Side-chain replacements in a nanobody against a DUF6314 protein

The site on this DUF6314 domain-containing protein from Paracoccaceae posed a problem of mixed chemistry. Its strands carried methionines, leucines and tyrosines alongside charged side chains, so a binder had to cover greasy surface without stranding polar groups away from water. The binder was a 113-residue nanobody. Every structure and outcome here came from prediction, and nothing was measured.

Target sequence: MTPEHIADFAGRWQLSRRIDDAQAGQVLTFDGLCEIAQTKDGGDWLYREEGHMTLPDGGRMAGTRQYLWRQVGQTIAVFFEDGRFFHDFALEPSVSADHWCDPDQYAVSYDFEDWPNWSATWTVKGPRKDYVMATKFAKFLEK

Starting nanobody: DVQLVESGGGLVQPGGSLRLSCAASESLASLGNLAWYRQGPGEQRELVAVIDPDGMQNYADSVKGRFTISRDNAKNMVYLLMSNLRPEDTAVYYCNRLGRGPWGQGTQVTVSS

Backbone model:
């Protein structure tokens, strides 16, 4: 079973992220919560993360991230909080796409085959970038 | 190599605000993580804030809620907005690519009554 509608993502998710930065020779991790909820005007959905990044030396830093999500047919369009388009993905069990953002090559894959567990993986390569960012989401169980 | 030049430091009273600037010699959009560090008298350099290529902001617990890191890719600038400053924020502040490449001269921030 896989998601068919943006509302299937509603609620709170426990997330874990690993960033393998080959250019810097570093591994960073992030652990926290993600909340996906429709905005008050009933249009777009707010994707919000908060948690802690763990540095290679074990230090921790508090971090946050936001996007806007919008369903367009059978796809979810993702926007930065200032409204600029970021990317989209189809609501299929597994989906991949390449994006050229000069001078960098971005590739994303989403995996919904173990729903409600899901993941997103970014591979980014450019003159000053070479990293893989993998994020895993699990439904946050309140009780 | 990528050059990062800090500016905007100064003397400020406790509770005050300053905005530090970091100018990059190359397109900021093509760079990876960018960070502010600080080094107080007789202390080791410590990481204060990080902004990733997608705009995720990360802060040391000691400054969360008071400091804001941002980037302006069009101007090739990274900023650190510091508010509600305390004497323990007194340090030389450095902009860096999360520990990569040469360190600049830094910019001095002094918080004193």
């Amino acid at each position: 079973m896989t998601p068919e509608h943006i509302a299937d993502f509603a609620g709170r998710w426990q997330l874990s992220r690993r960033i393998d930065d080959a250019q810097a020779g570093q591994v960073l991790t992030f652990d926290g919560l993600c909340e996906i909820a429709q905005t008050k005007d009933g249009g777009d959905w707010l994707y919000r993360e908060e948690g802690h990044m763990t540095l290679p030396d074990g230090g921790r830093m508090a971090g946050t991230r936001q996007y806007l999500w919008r369903q367009v047919g059978q796809t979810i369009a993702v926007f930065f909080e200032d409204g600029r388009f970021f990317h989209d993905f189809a609501l299929e069990p597994s989906v991949s796409a390449d994006h050229w953002c000069d001078p960098d090559q971005y590739a994303v894959s989403y995996d919904f085959e173990d729903w409600p567990n899901w993941s997103a993986t970014w591979t980014v390569k450019g003159p000053r970038k070479d990293y893989v960012m993998a994020t895993k989401f699990a439904k946050f169980l309140e009780k | 190599d990528v050059q990062l030049v800090e500016s905007g430091g100064g003397l400020v009273q406790p509770g005050g605000s300053l905005r530090l600037s970091c100018a990059a010699s190359e397109s900021l959009a093509s760079l990876g993580n960018l960070a502010w560090y600080r080094q107080g008298p007789g202390e080791q350099r410590e990481l204060v804030a990080v902004i990733d290529p997608d705009g995720m902001q990360n802060y040391a617990d000691s400054v969360k809620g008071r400091f804001t890191i941002s980037r302006d890719n069009a101007k090739n600038m990274v900023y650190l907005l510091m508010s509600n400053l305390r004497p323990e924020d007194t340090a030389v502040y450095y902009c860096n690519r999360l520990g990569r490449g040469p360190w600049g001269q830094g910019t001095q921030v002094t918080v004193s009554s």

Residues were numbered sequentially along each chain, not by an antibody scheme. At each step a script made replacements in the best design so far, called the reference, and the result was compared with it.

The first step was G99N in CDR3, where the glycine had no lasting contact with the target. Predicted affinity was essentially unchanged. Asn99 found no partner either, which probably explained the indifference, and the starting design remained the reference.

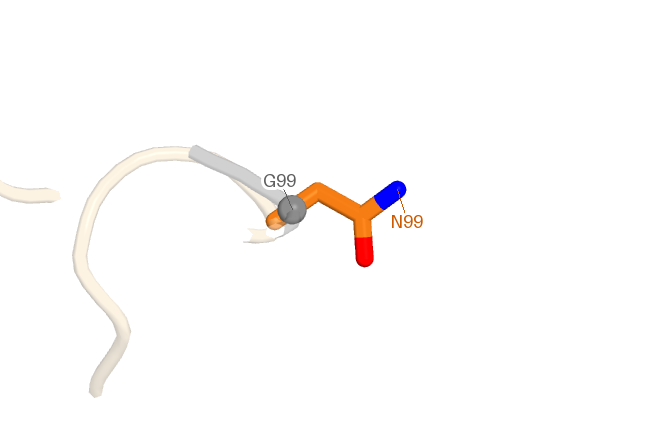
G99N, with no target residue near enough to draw; close-ups show the old side chain in gray, the new one in orange and target residues in blue. Only one of the repeated predictions is pictured each time, with dashes for its possible hydrogen bonds; the text follows the consensus of the predictions, so the two can differ.

Step 2 was E26Y+N58R+R100L. In the reference, Glu26 of CDR1 formed a salt bridge with target Arg128, Asn58 of CDR2 lay against target Met53 and Met61, and Arg100 of CDR3 rested on target Gln23 and Ala24, hydrogen bonding to the Gln23 backbone. Predicted affinity decreased sharply, and the set was dropped. The variant could not be placed reliably on the target, so no single replacement could be blamed.

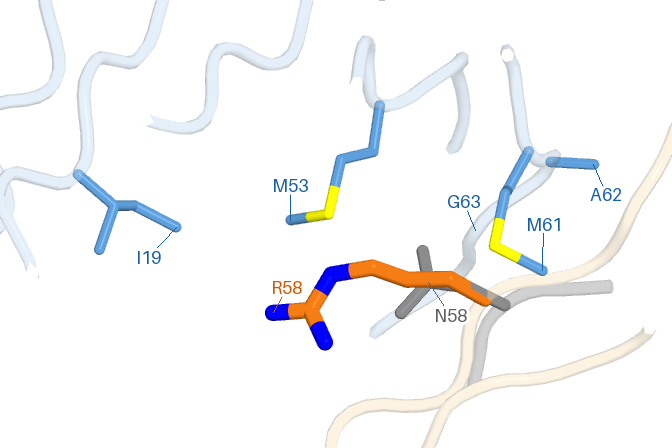
N58R with target Ile19, Met53, Met61, Ala62 and Gly63.

Step 3, P53D, replaced a CDR2 proline that leaned on target Tyr131. It was predicted to stabilize the complex greatly and was carried forward. Asp53 hydrogen bonded to target Tyr106 and Tyr131 and formed a salt bridge with Lys129, although binder Asp52 lost its bridge to target Arg65. The hydroxyls and lysine amine likely made a good site for a carboxylate, which could accept hydrogen bonds that the proline ring could not.

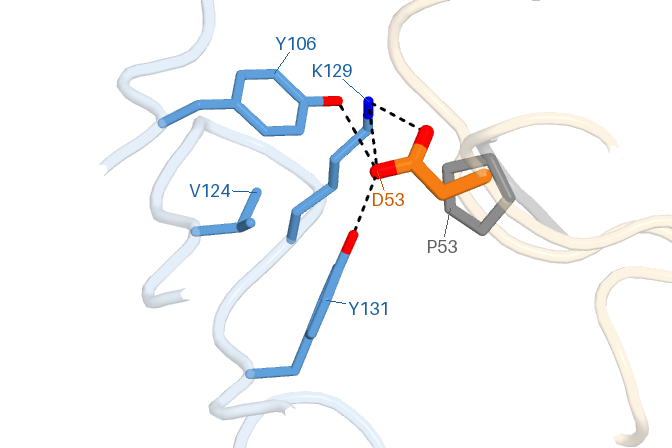
P53D with target Tyr106, Val124, Lys129 and Tyr131.

In step 4, Q57V changed a CDR2 residue whose backbone paired with that of target Thr64. Predicted affinity increased, and Val57 entered the reference. The pairing persisted, while the backbone of binder Asp54 gained a hydrogen bond to target Tyr67 and binder Arg97 settled against target Arg128. Valine favors an extended backbone and may have steadied this strand-like segment.

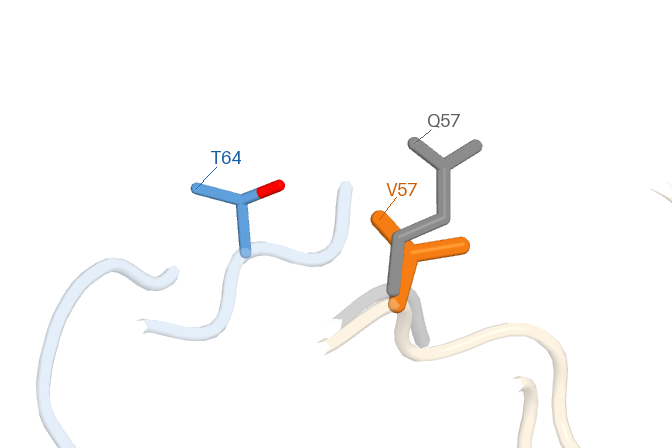
Q57V beside target Thr64.

Step 5 made G32F in CDR1, where the glycine only grazed target Lys129. This replacement was predicted to stabilize the complex and was kept. The ring lay against target Ile19, Asp21 and Tyr131, though the contacts just gained by binder Asp54 and Arg97 lapsed. The benefit plausibly came from covering nonpolar surface that glycine could not reach.

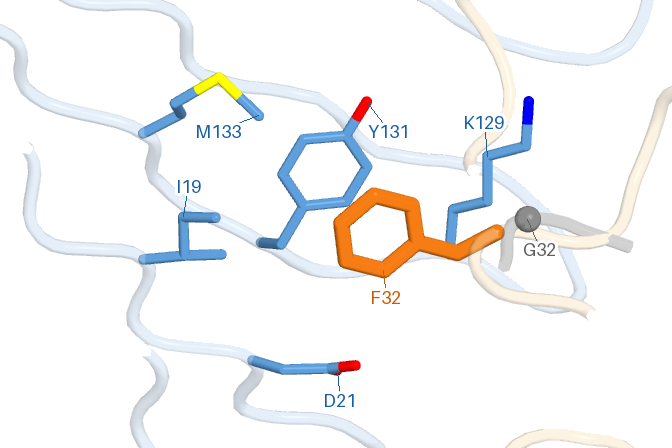
G32F among target Ile19, Asp21, Lys129, Tyr131 and Met133.

Step 6, D53Y, put an aromatic ring in place of the aspartate that linked target Tyr106, Tyr131 and Lys129. A large decrease in predicted affinity followed, so Asp53 stayed. Tyr53 still touched target Tyr106 and Lys129, but the hydrogen bonds and salt bridge were gone. Bulk apparently could not substitute for them.

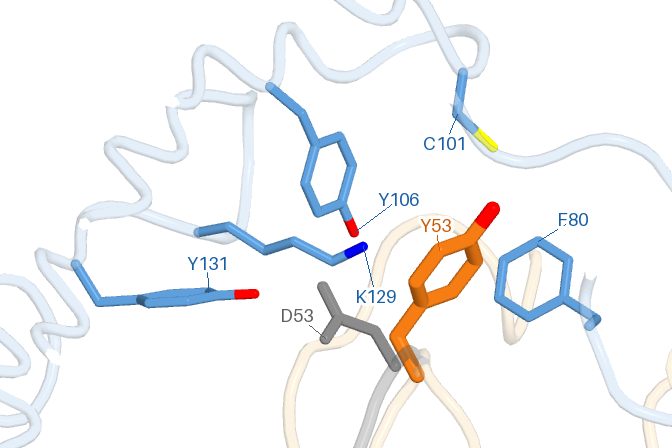
D53Y with target Phe80, Cys101, Tyr106, Lys129 and Tyr131.

Step 7 was Y59P, at a CDR2 residue joined to target Ala62 by a hydrogen bond between backbones. It was predicted to destabilize the complex and was set aside. Pro59 lost that bond and only brushed target Met61 and Ala62, although binder Asn58 picked up a bond to the Ala62 backbone. Proline lacks an amide hydrogen and restricts the chain, and either property could have disrupted the pairing.

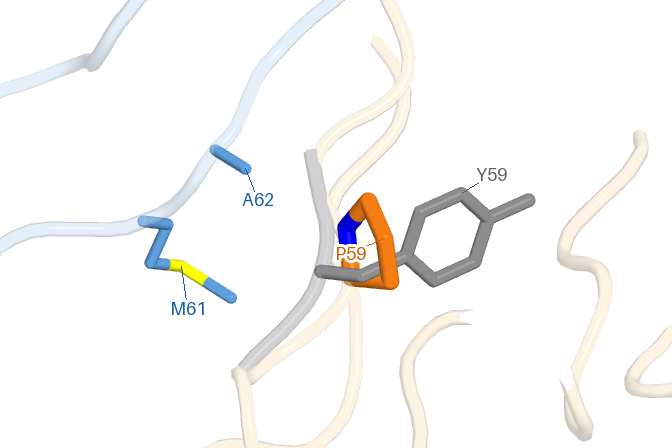
Y59P beside target Met61 and Ala62.

In step 8, E26S altered the CDR1 glutamate that was salt-bridged to target Arg128. Predicted affinity held about level, and the reference stood. Ser26 scarcely reached the arginine, but binder Ser30 now hydrogen bonded to it, and the positive charge of binder Arg97 was no longer close by. These shifts may have offset the lost bridge.

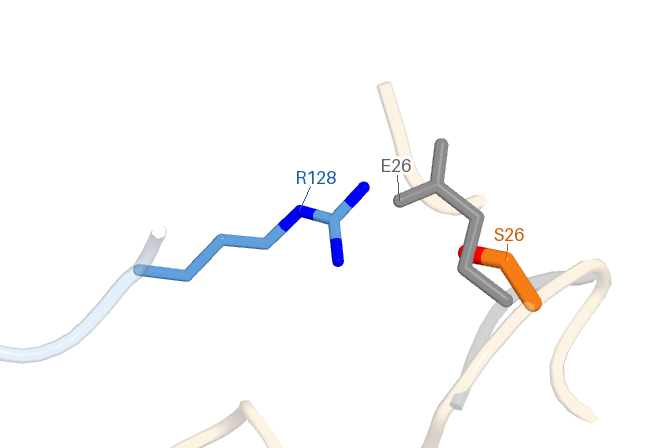
E26S near target Arg128.

Step 9, D53I, exchanged the carboxylate held by target Tyr106, Tyr131 and Lys129 for a branched hydrocarbon. The complex was predicted to be strongly destabilized, and the variant was discarded. No dependable binding geometry emerged, so there were no contacts to interpret. Isoleucine's inability to serve those polar partners was a likely cause.

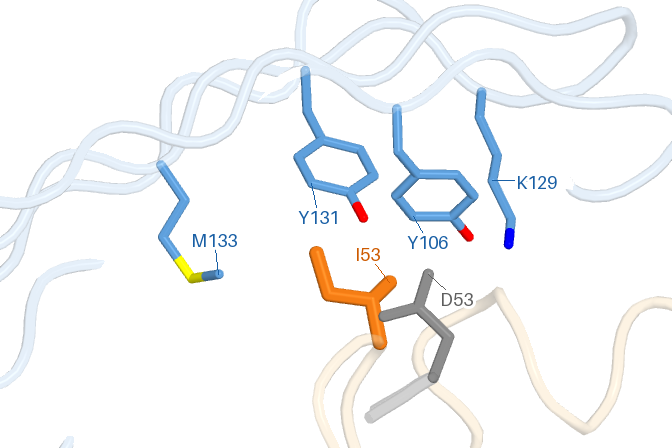
D53I with target Tyr106, Lys129, Tyr131 and Met133.

Step 10 tried D53V, a side chain closer in size to the aspartate, facing the same target tyrosines and lysine. Predicted affinity decreased steeply, leaving Asp53 in place. Val53 made only glancing contact with these residues, and binder Phe32 came away from target Asp21. Similar size without the polar chemistry seemed to be of little use.

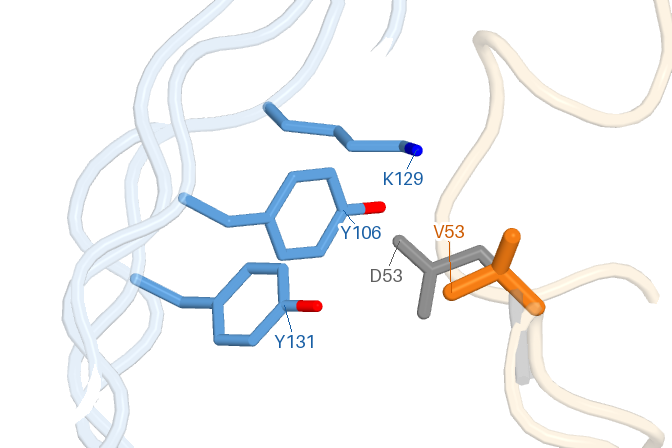
D53V with target Tyr106, Lys129 and Tyr131.

Step 11 combined S30T+D54N+M56F. Ser30 of CDR1 had touched target Pro103. In CDR2, Asp54 had skimmed target Arg65, Tyr67, Phe80 and Phe86, and Met56 had covered target Phe30, Gly63, Thr64 and Arg65. There was no appreciable change in predicted affinity, and none was kept. Thr30 retained its contact, the Asn54 backbone bonded to target Tyr67, and Phe56 also reached target Ile19 and Met53. Packing lost by binder Val50 and Asp53 may have cancelled these gains.

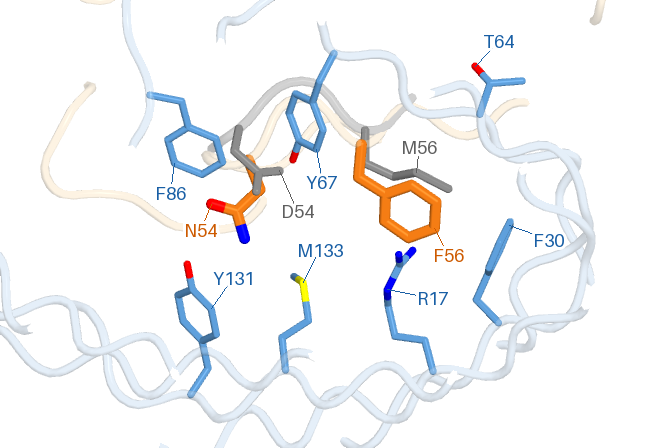
D54N+M56F with target residues including Phe30, Thr64, Tyr67 and Phe86.

Step 12 was D53E+N58A+R100Q. Binder Asp53 had engaged target Tyr106, Tyr131 and Lys129, Asn58 had lain on target Met53, Met61 and Gly63, and Arg100 had contacted target Gln23 and Ala24. Together the replacements increased predicted affinity, and all were carried forward. Glu53 preserved the hydrogen bonds and salt bridge, Gln100 kept the arginine's contacts, and Ala58 hardly met the target. Binder Asp52 regained target Arg65 and the Asp54 backbone bonded to target Tyr67, while binder Phe32 and Met56 lost some packing. The contacts did not single out a cause.

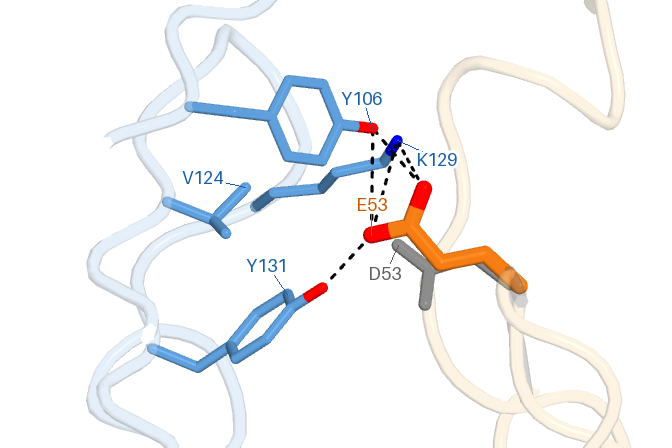
D53E with target Tyr106, Val124, Lys129 and Tyr131.

In step 13, D54W replaced an aspartate that rested on target Phe86 and bonded through its backbone to target Tyr67. The complex was predicted to be about as stable as before, so Asp54 remained. Trp54 kept those contacts, spread over target Tyr106, Trp122, Tyr131 and Met133, and hydrogen bonded to Tyr131. However, binder Phe32 lost target Met133 and binder Asp52 lost its salt bridge, so the large ring may simply have traded one set of interactions for another.

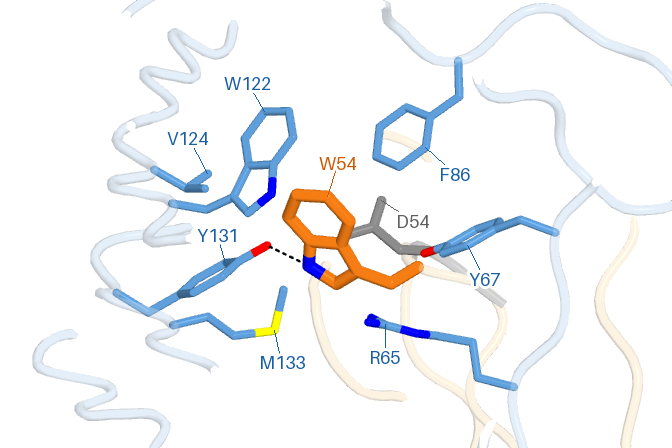
D54W among target Arg65, Tyr67, Phe86, Trp122, Val124, Tyr131 and Met133.

Step 14 made E53Q+D54E+V57G, all in CDR2. Glu53 had bound the target's Tyr106, Tyr131 and Lys129, Asp54 had met its Tyr67 and Phe86, and Val57 had paired with its Thr64 backbone. Predicted affinity decreased greatly, and the set was rejected. Gln53 still formed hydrogen bonds but no salt bridge, and Gly57 lost the backbone pairing, while Glu54 gained a bridge to target Arg65. The missing charge at 53 and a looser backbone at 57 were both plausible causes, and this step could not separate them.

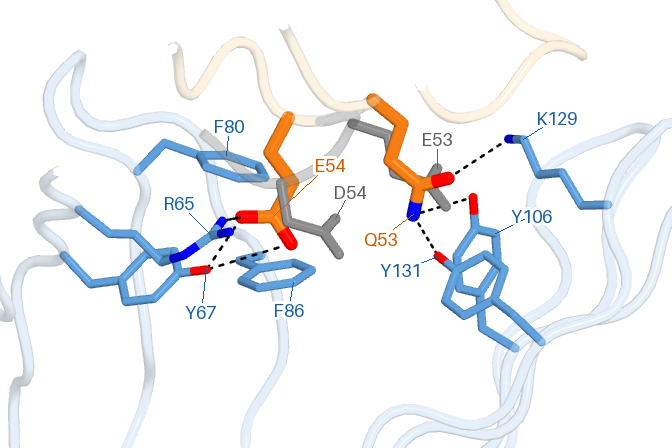
E53Q+D54E with target Arg65, Tyr67, Phe80, Phe86, Tyr106, Lys129 and Tyr131.

Step 15, Y59N, changed the tyrosine whose backbone bonded to that of target Ala62. It left predicted affinity about where it was, and Tyr59 was retained. Asn59 made the same bond. Taken with the proline result, this suggested that the position contributed through its main chain and had little need of the ring.

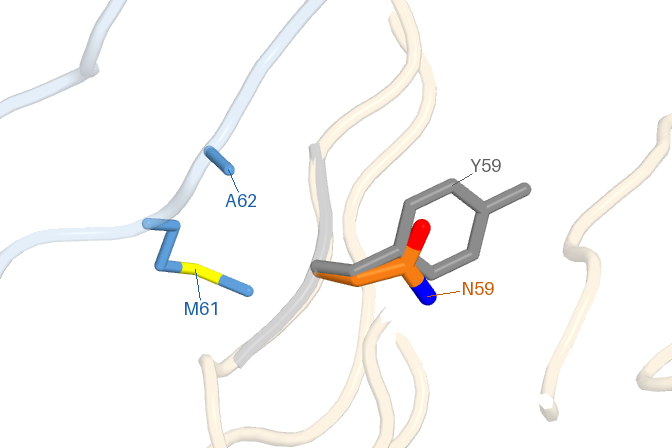
Y59N beside target Met61 and Ala62.

Step 16 applied D52T to the CDR2 aspartate that formed a salt bridge with target Arg65. Neither stabilization nor destabilization was predicted, and the reference was unchanged. Thr52 had no persistent target contact, but binder Asp54 took over the bridge. The neighboring acid appeared able to stand in for the one removed.

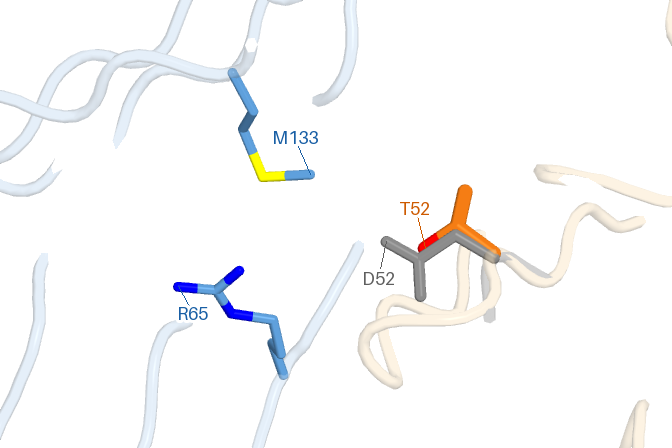
D52T near target Arg65 and Met133.

Step 17 was D52N+E53D+M56L. Binder Asp52 and Met56 had both contacted target Arg65, and Glu53 had held target Tyr106, Tyr131 and Lys129. Predicted affinity stayed much the same, and the set was not adopted. Asn52 disengaged, with binder Asp54 again bridging to the arginine. Asp53 maintained the polar network, and Leu56 lay on target Phe30 and Arg65. The main interactions had probably been conserved or replaced.

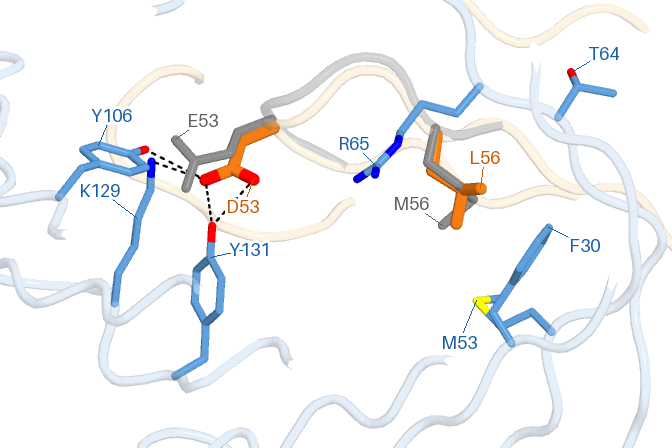
E53D+M56L with target Phe30, Met53, Thr64, Arg65, Tyr106, Lys129 and Tyr131.

Step 18 made E53D alone, shortening the acid bound to target Tyr106, Tyr131 and Lys129. The effect on predicted affinity was negligible, and Glu53 stayed. Asp53 formed the same hydrogen bonds and salt bridge, so either length seemed to fit. By inference, the gain in step 12 owed more to N58A, R100Q or their combination than to the longer acid.

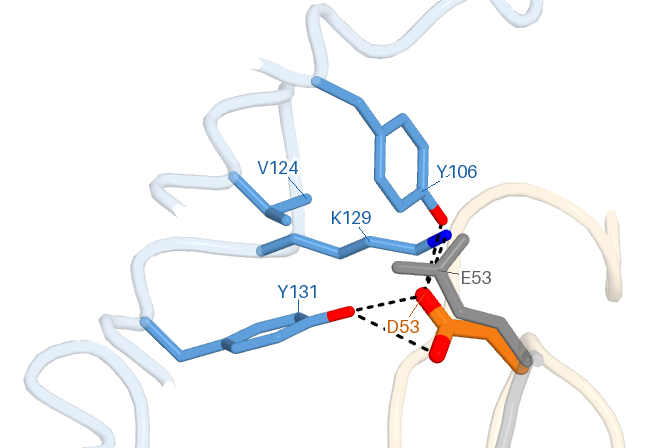
E53D with target Tyr106, Val124, Lys129 and Tyr131.

The best design overall was the reference from step 12, which differed from the start by G32F+P53E+Q57V+N58A+R100Q. Its predicted affinity was far higher than that of the starting nanobody, and its interface was modelled with confidence.

Final nanobody: DVQLVESGGGLVQPGGSLRLSCAASESLASLFNLAWYRQGPGEQRELVAVIDEDGMVAYADSVKGRFTISRDNAKNMVYLLMSNLRPEDTAVYYCNRLGQGPWGQGTQVTVSS

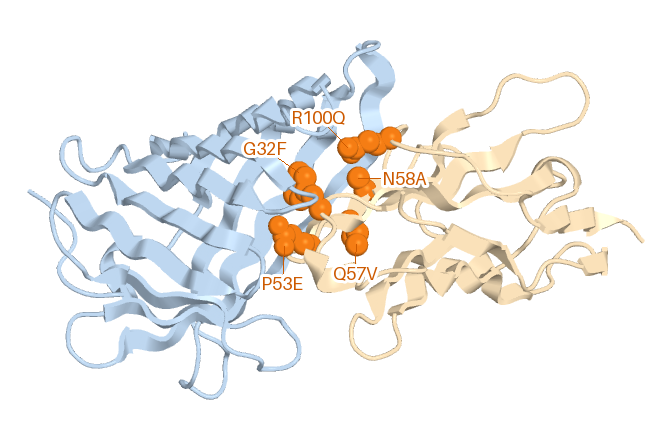
The whole final complex, with the target in pale blue, the binder in pale orange and the side chains that differ from the start as orange spheres.

Above all, the predictions favored a carboxylate at binder position 53, either Asp or Glu, to meet target Tyr106, Tyr131 and Lys129. They also favored phenylalanine over glycine at 32, covering target Ile19, Tyr131 and Met133, and a CDR2 backbone paired with target Thr64 and Ala62. Valine suited that pairing at 57, while tyrosine and asparagine served equally at 59. Alanine at 58 and glutamine at 100 belonged to a favorable set, though neither was tested alone.

Other binder positions were more permissive. An acid at either 52 or 54 could pair with target Arg65, the salt bridge from Glu26 was dispensable, and larger aromatics at 54 or 56 added contact without evident predicted gain. The choices to avoid were proline, tyrosine, isoleucine or valine at 53 and proline at 59, along with the combinations E26Y+N58R+R100L and E53Q+D54E+V57G. In these models, the target rewarded a matched charge, a well-placed ring and intact backbone pairing more than sheer contact area.